# Side-chain changes in a nanobody against a BrnT toxin

The target is a BrnT family toxin from Pseudomonadota. Its modelled binding site spans β-strands, neighbouring loops and a helix, offering backbone hydrogen-bond partners alongside nonpolar and charged side chains.

Target sequence: MNLDWDEEKRRATLAHRELDFADCAEVFADVTFEFPDKRKDYGEARTVCIGFLKNRMVAVVYMQRGDTRRIISMRKCNEREIKIYRERLAG

Starting nanobody (VHH) sequence: QVQLVETGGGLVQPGGSLRLSCTASGFNFEHHYMNWVRQAPGKGLEWLSGILEYYDFIYYADSVKGRFTISRDNAKNTLYLQMNSLQPDDTAVYFCAKASPGLKIPLDGGVEYDYWGQGTQVTVSS

This is the structural model for those sequences.
Amino acid sequence: MNLDWDEEKRRATLAHRELDFADCAEVFADVTFEFPDKRKDYGEARTVCIGFLKNRMVAVVYMQRGDTRRIISMRKCNEREIKIYRERLAG
Amino acid sequence: QVQLVETGGGLVQPGGSLRLSCTASGFNFEHHYMNWVRQAPGKGLEWLSGILEYYDFIYYADSVKGRFTISRDNAKNTLYLQMNSLQPDDTAVYFCAKASPGLKIPLDGGVEYDYWGQGTQVTVSS
């Protein structure tokens, strides 16, 4: 599986959120909960992936393009999201 | 014990509207993916809509998109379906359904269900 992204958005996210799109491979390699992002018609299907980066619950939005996942956004989950998804991810 | 009780069905003319309610008990309602499904006479179950805990994660089947609106009130443990522009082929028993736990929701929003109620009849006829 390969990753790509908009490099300017990667740098902004790293600077402002201390999260690097390049680390999404670690998120995807661990347990995840995924659901479609249907909030808008994006022209191409987007997936929300709830998972972990170094023991921190994160939400990653990506588009699947063959063997490549294009990372759209990455953020820390808030307290409500952690409460809701904790049991689902723990099994 | 998990219970789901649907209400609000009835007889309505084509083009009319109805609002269904589903009252839930026996589980933590606000932490679960909740759905509406229906069964028309002589047909199988058809998934209509699902709503995650977050408001902006709502899914609709193409057959009802634009006409039906799902919502929830977590304080009242109640799921709603606002149905507008009803037509005779919307005639069915409508069920509130609790999704089985899972790590992925398919693109069409459909999942397996572990609980549903007895349903409420909706009949669209002139």

Numbering is sequential along each chain and follows no antibody scheme. The nanobody's CDR3 loop runs along the target from Val31 to Lys38, while CDR2 reaches from target Phe35 to the helix carrying Glu81 and Tyr85.

All structures and outcomes here come from computation, not from measurements of binding. Each variant makes one change to the running best, initially the starting design, and is compared with it.

## Leu107Ala

Binder Leu107, in CDR3, rests against target Pro36, and its backbone hydrogen-bonds to Lys38. Can alanine do the same job?

The change is predicted to be severely damaging, and no reliable complex emerges. Alanine keeps the backbone groups, so the likely loss is leucine's nonpolar reach toward the proline ring.

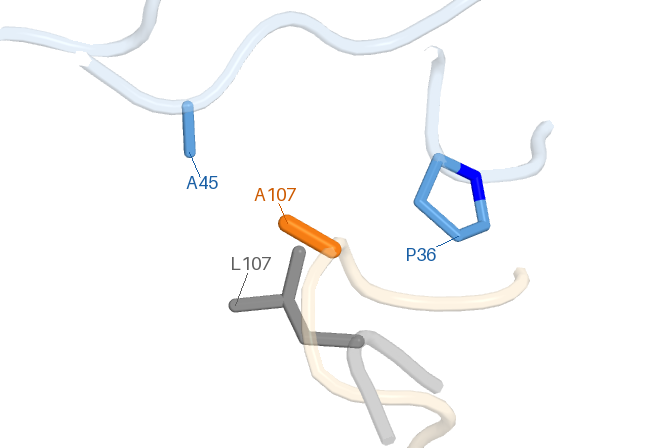
Leu107Ala near target Pro36 and Ala45, with the old side chain gray, the new one orange and target residues blue. These views use one predicted model apiece and draw its polar contacts as dashes; the text goes by what most predictions agree on, which may be fewer bonds.

## Tyr54Glu

In CDR2, binder Tyr54 lies against Glu81 and Tyr85 of the target helix. What happens when glutamate replaces it?

The modelled interaction gets much weaker, leaving the nanobody's placement uncertain. Glutamate removes a broad aromatic surface and probably brings a repelling negative charge close to target Glu81.

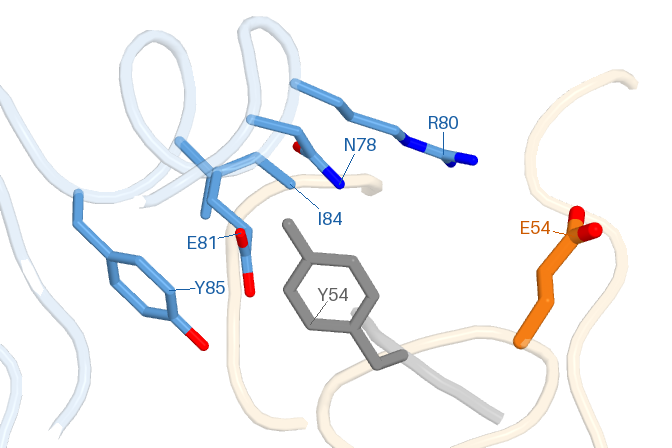
Tyr54Glu, overlaid on the earlier pose, with target Asn78, Arg80, Glu81, Ile84 and Tyr85.

## Gly102Lys

The backbone of binder Gly102, in CDR3, hydrogen-bonds to target Arg88. How does lysine fare here?

It comes out far behind in the prediction, with no dependable binding geometry. A long side chain may crowd the loop, and its positive charge would be a poor neighbour for the arginine.

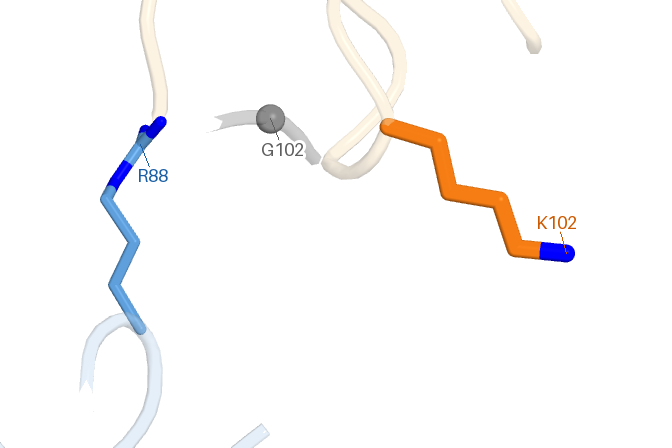
Gly102Lys, overlaid on the earlier pose, beside target Arg88.

## Tyr59Met

Binder Tyr59, in CDR2, touches target Pro36 and Lys38 and hydrogen-bonds to the Pro36 backbone. Can methionine stand in?

Methionine is predicted to diminish binding, and its contacts are uncertain. It offers nonpolar surface but has neither a flat ring nor a hydroxyl, so it probably cannot combine packing and hydrogen bonding as tyrosine does.

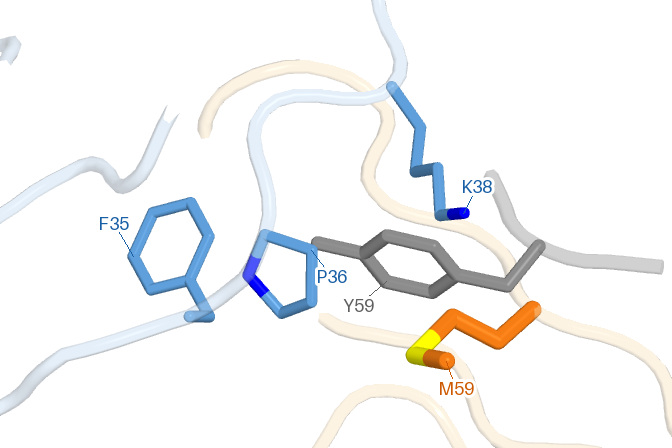
Tyr59Met with target Phe35, Pro36 and Lys38.

## Gly102Trp

Binder Gly102 meets target Arg88 through its backbone alone. What does adding a tryptophan side chain do?

The change is predicted to impair binding greatly, and the model settles on no clear arrangement. Aromatic rings can stack against arginine, but here the bulk probably outweighs any such benefit.

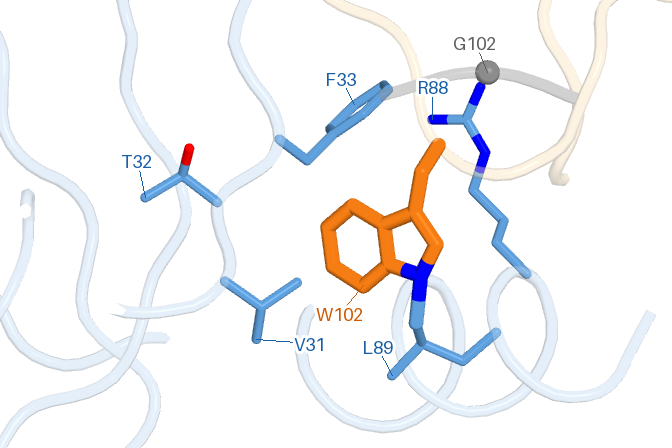
Gly102Trp with target Val31, Thr32, Phe33, Arg88 and Leu89.

## Leu103Ile

In CDR3, binder Leu103 contacts target Val31 and forms a backbone-to-backbone hydrogen bond with Glu34. Does switching to its isomer matter?

Isoleucine comes out behind in the prediction and cannot be placed reliably. It branches closer to the backbone than leucine, which may disturb either the fit against target Val31 or the pairing with the strand.

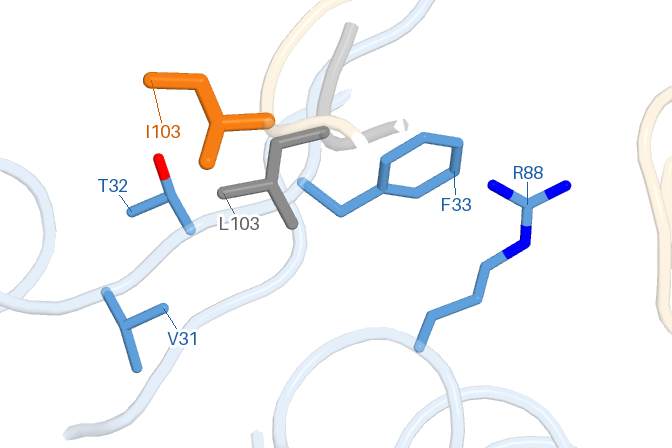
Leu103Ile with target Val31, Thr32, Phe33 and Arg88.

## Asp108Thr

Binder Asp108, in CDR3, has no consistent contact with the target. What follows from making it threonine?

Predicted binding falls sharply, and the complex is poorly defined. The contacts do not explain this, though aspartate might help hold CDR3 in shape.

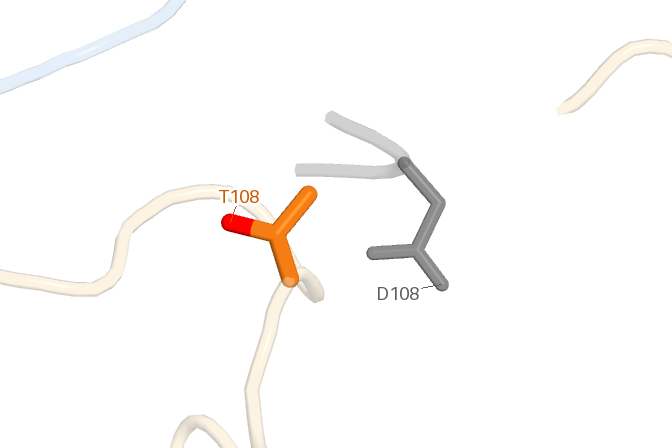
Asp108Thr, overlaid on the earlier pose, with no target residue close enough to draw.

## Gly102Ile

Binder Gly102 has no side chain to accompany its backbone bond to target Arg88. Would a branched, nonpolar one suit the position?

Isoleucine is predicted to be highly damaging and yields no trustworthy pose. Since lysine and tryptophan fare similarly despite their different chemistry, size or restricted loop geometry is the likely common problem.

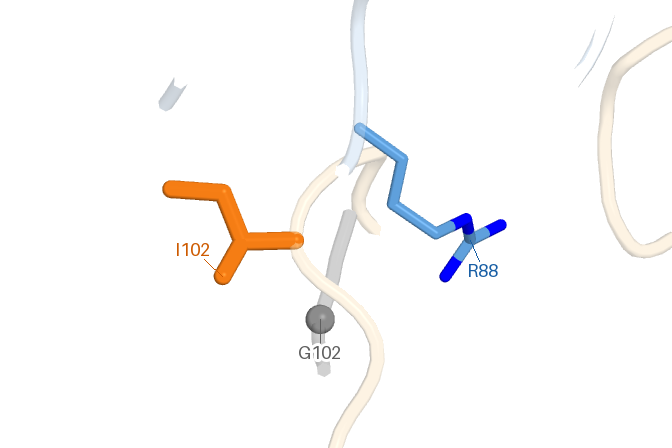
Gly102Ile, overlaid on the earlier pose, beside target Arg88.

## Leu103Gly

Binder Leu103 meets target Val31 with its side chain and Glu34 with its backbone. Is glycine's backbone enough?

The modelled interaction gets weaker, and the new contacts are unresolved. Glycine gives up nonpolar surface and adds flexibility. Together with the isoleucine result, this suggests that both the presence and the shape of leucine's side chain matter.

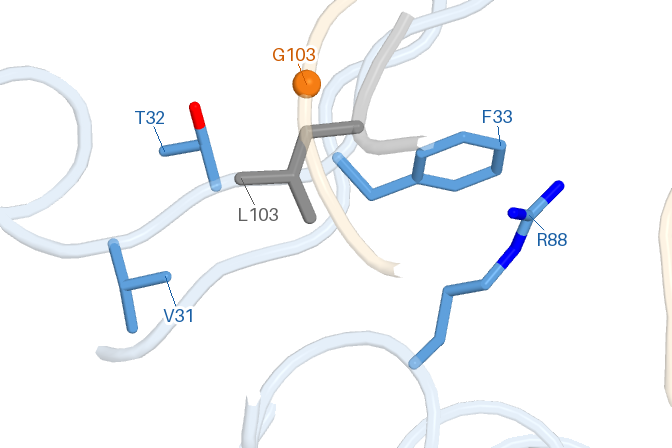
Leu103Gly with target Val31, Thr32, Phe33 and Arg88.

## Gly102Ser

What happens if binder Gly102, with its backbone hydrogen bond to target Arg88, becomes serine?

The change is predicted to improve binding and is carried forward into the running best. Ser102 keeps the same backbone bond and adds no new partner, so the contacts alone do not account for the gain. A small polar side chain may steady the loop without crowding it.

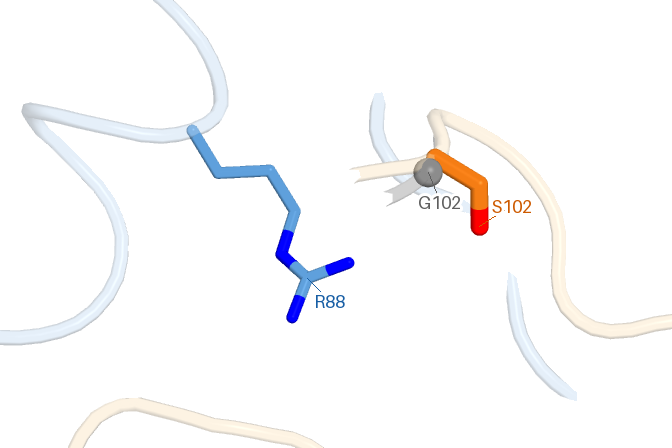
Gly102Ser beside target Arg88.

## Leu52Gln

Binder Leu52, in CDR2, sits against the ring of target Phe35. How does glutamine, similar in size, compare?

It falls far behind in the prediction, with no convincing docked arrangement. Burying an amide against phenylalanine probably costs hydrogen bonds to water without replacing them, a penalty leucine avoids.

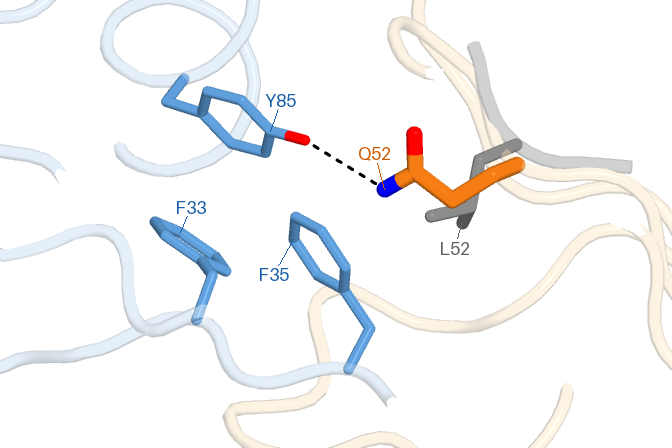
Leu52Gln with target Phe33, Phe35 and Tyr85.

## Phe57Ile

In the running best, binder Phe57 of CDR2 contacts target Phe35, Asp37, Arg39 and Val48. What comes of trading its ring for isoleucine?

The change is predicted to boost binding greatly, and the running best now carries Gly102Ser + Phe57Ile. Ile57 still meets target Phe35 and Arg39, gains Lys38, and leaves Asp37 and Val48. Elsewhere, binder Ser102 loses its backbone bond to target Arg88. The more compact hydrophobic group may fit better between the target's ring and the hydrocarbon stems of its lysine and arginine, letting the nanobody settle differently.

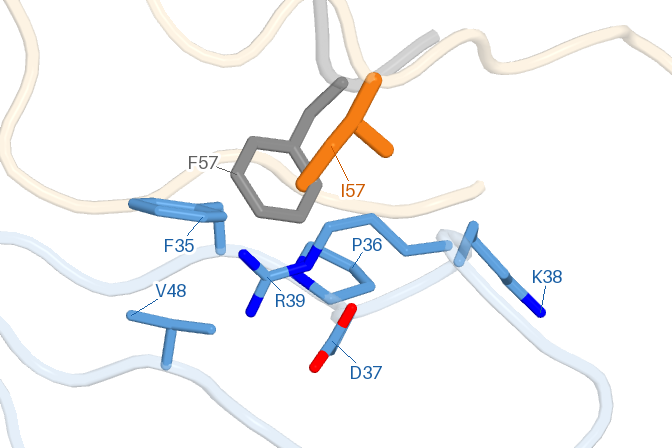
Phe57Ile with target Phe35, Pro36, Asp37, Lys38, Arg39 and Val48.

## Tyr55Pro

Binder Tyr55, in CDR2, now nestles against target Phe35, Glu81 and Tyr85 and hydrogen-bonds to Glu81. Can proline take its place?

The modelled interaction becomes far weaker, and no clear pose remains. Proline probably cannot bridge the target's strand and helix as tyrosine does. It also lacks the hydroxyl and may distort the loop.

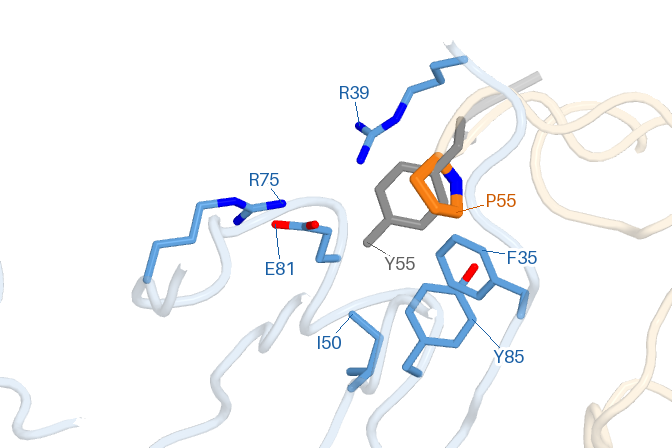
Tyr55Pro, overlaid on the earlier pose, with target Phe35, Arg39, Ile50, Arg75, Glu81 and Tyr85.

## Ser102Glu

Binder Ser102 now only grazes target Phe33 and Arg88. What does a negatively charged glutamate do near that arginine?

It is predicted to be strongly damaging, and the complex is too uncertain to show any salt bridge. Complementary charge apparently does not make up for a longer side chain, in keeping with the other large residues tried here.

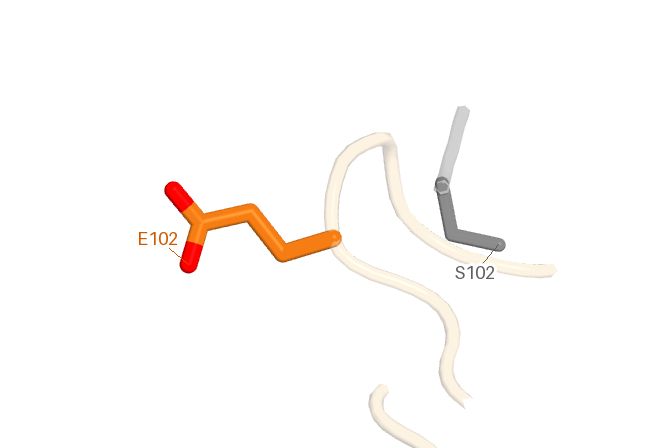
Ser102Glu, overlaid on the earlier pose, with no target residue close enough to draw.

## Ser102Ala

Given that binder Ser102 makes only glancing contact with target Phe33 and Arg88, does removing its hydroxyl make a difference?

Alanine is predicted to impair binding. It brushes the same target residues, so the contacts offer no explanation. Small size alone seems insufficient, and serine's hydroxyl may help through interactions with water or within the loop.

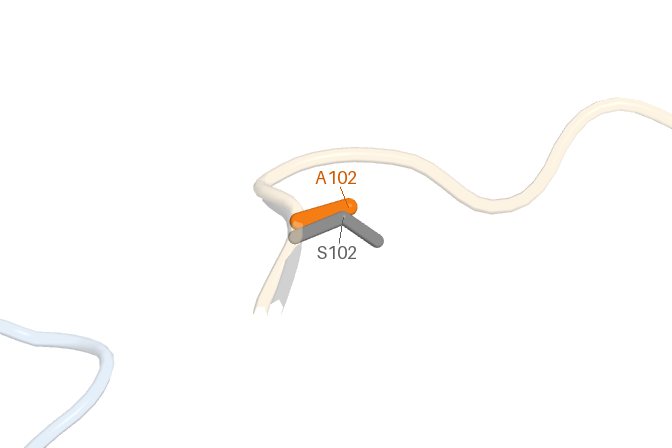
Ser102Ala, with no target residue close enough to draw.

## Tyr54Asn

In the running best, binder Tyr54 hydrogen-bonds to target Asn78 and lies along Arg80, Glu81 and Ile84. Can asparagine, another hydrogen-bond donor, serve?

The variant comes out far behind in the prediction, without a reliable placement. Asparagine is probably too short to cover the helix and reach target Asn78. Since both it and glutamate fare badly, loss of the ring is a likelier shared cause than charge.

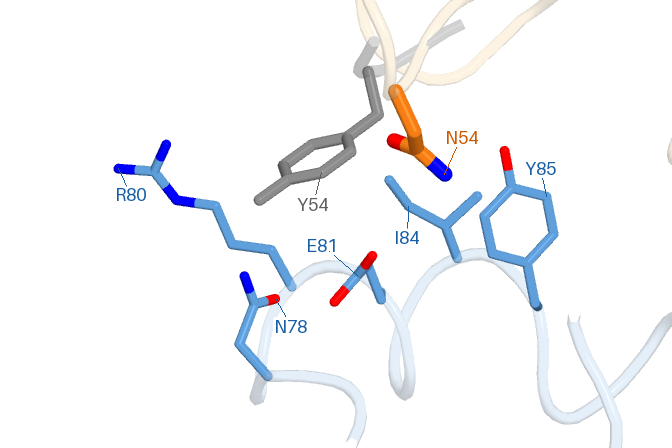
Tyr54Asn, overlaid on the earlier pose, with target Asn78, Arg80, Glu81, Ile84 and Tyr85.

## Glu53Trp

Binder Glu53, in CDR2, forms a salt bridge with target Arg88 and both touches and hydrogen-bonds to Tyr85. How does a large aromatic residue compare?

Tryptophan is predicted to diminish binding severely. It leans on target Phe33, Ile84 and Arg88, and its backbone hydrogen-bonds to Arg80. Binder His31 gains a hydrogen bond to target Glu87, while binder Tyr54 leaves target Asn78, Arg80 and Ile84 for Phe35 and Val48. These new contacts apparently cannot repay the loss of glutamate's polar interactions and the displacement of its neighbour.

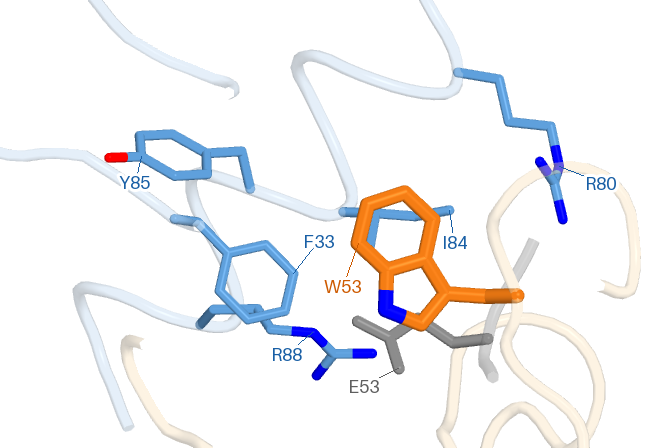
Glu53Trp with target Phe33, Arg80, Ile84, Tyr85 and Arg88.

## Tyr55Ile

Binder Tyr55 lies among target Phe35, Glu81 and Tyr85, with a hydrogen bond to Glu81. What does an aromatic-to-isoleucine change do at this position?

The modelled interaction weakens greatly, and the binding geometry becomes uncertain. As with proline, nonpolar character seems a poor substitute for tyrosine's reach and hydroxyl group.

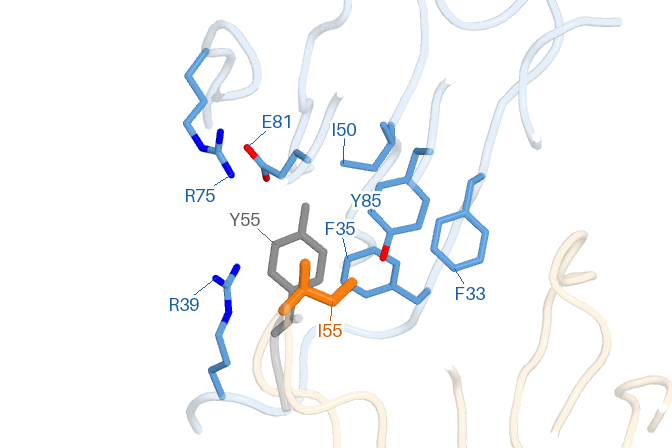
Tyr55Ile, overlaid on the earlier pose, with target Phe33, Phe35, Arg39, Ile50, Arg75, Glu81 and Tyr85.

## Gly102Ser + Phe57Ile in the complex

The overall best design carries Gly102Ser + Phe57Ile. It comes out far ahead of the start in the prediction, although confidence in its modelled interface is moderate.

Final sequence: QVQLVETGGGLVQPGGSLRLSCTASGFNFEHHYMNWVRQAPGKGLEWLSGILEYYDIIYYADSVKGRFTISRDNAKNTLYLQMNSLQPDDTAVYFCAKASPSLKIPLDGGVEYDYWGQGTQVTVSS

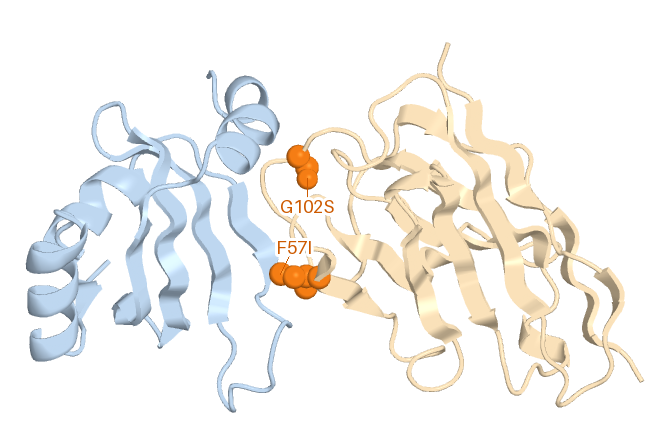
The whole final complex, with the target pale blue, the binder pale orange and the side chains from Gly102Ser + Phe57Ile as orange spheres.

## What this target wants from a binder

Around target Phe35, the predictions favor aliphatic side chains at binder Leu52 and Ile57. Against the target helix, they favor binder Tyr54 and Tyr55, which each combine a ring with a hydrogen bond, and an acidic Glu53 paired with target Tyr85 and Arg88.

Along the strand, binder Leu103 and Ile105 pair with the backbone of target Glu34, while binder Tyr59, Ile105 and Leu107 cover target Pro36. Binder His31 adds contact with target Lys83 and Ile84, though neither it nor binder Ile105 is tested by a change. At binder position 102, small, polar serine is preferred.

The predictions argue against bulk at binder positions 53 and 102, a polar amide at 52, and trimming or reshaping the contacting tyrosines and leucines. They also favor keeping binder Asp108, which appears to matter even without a steady partner on the target.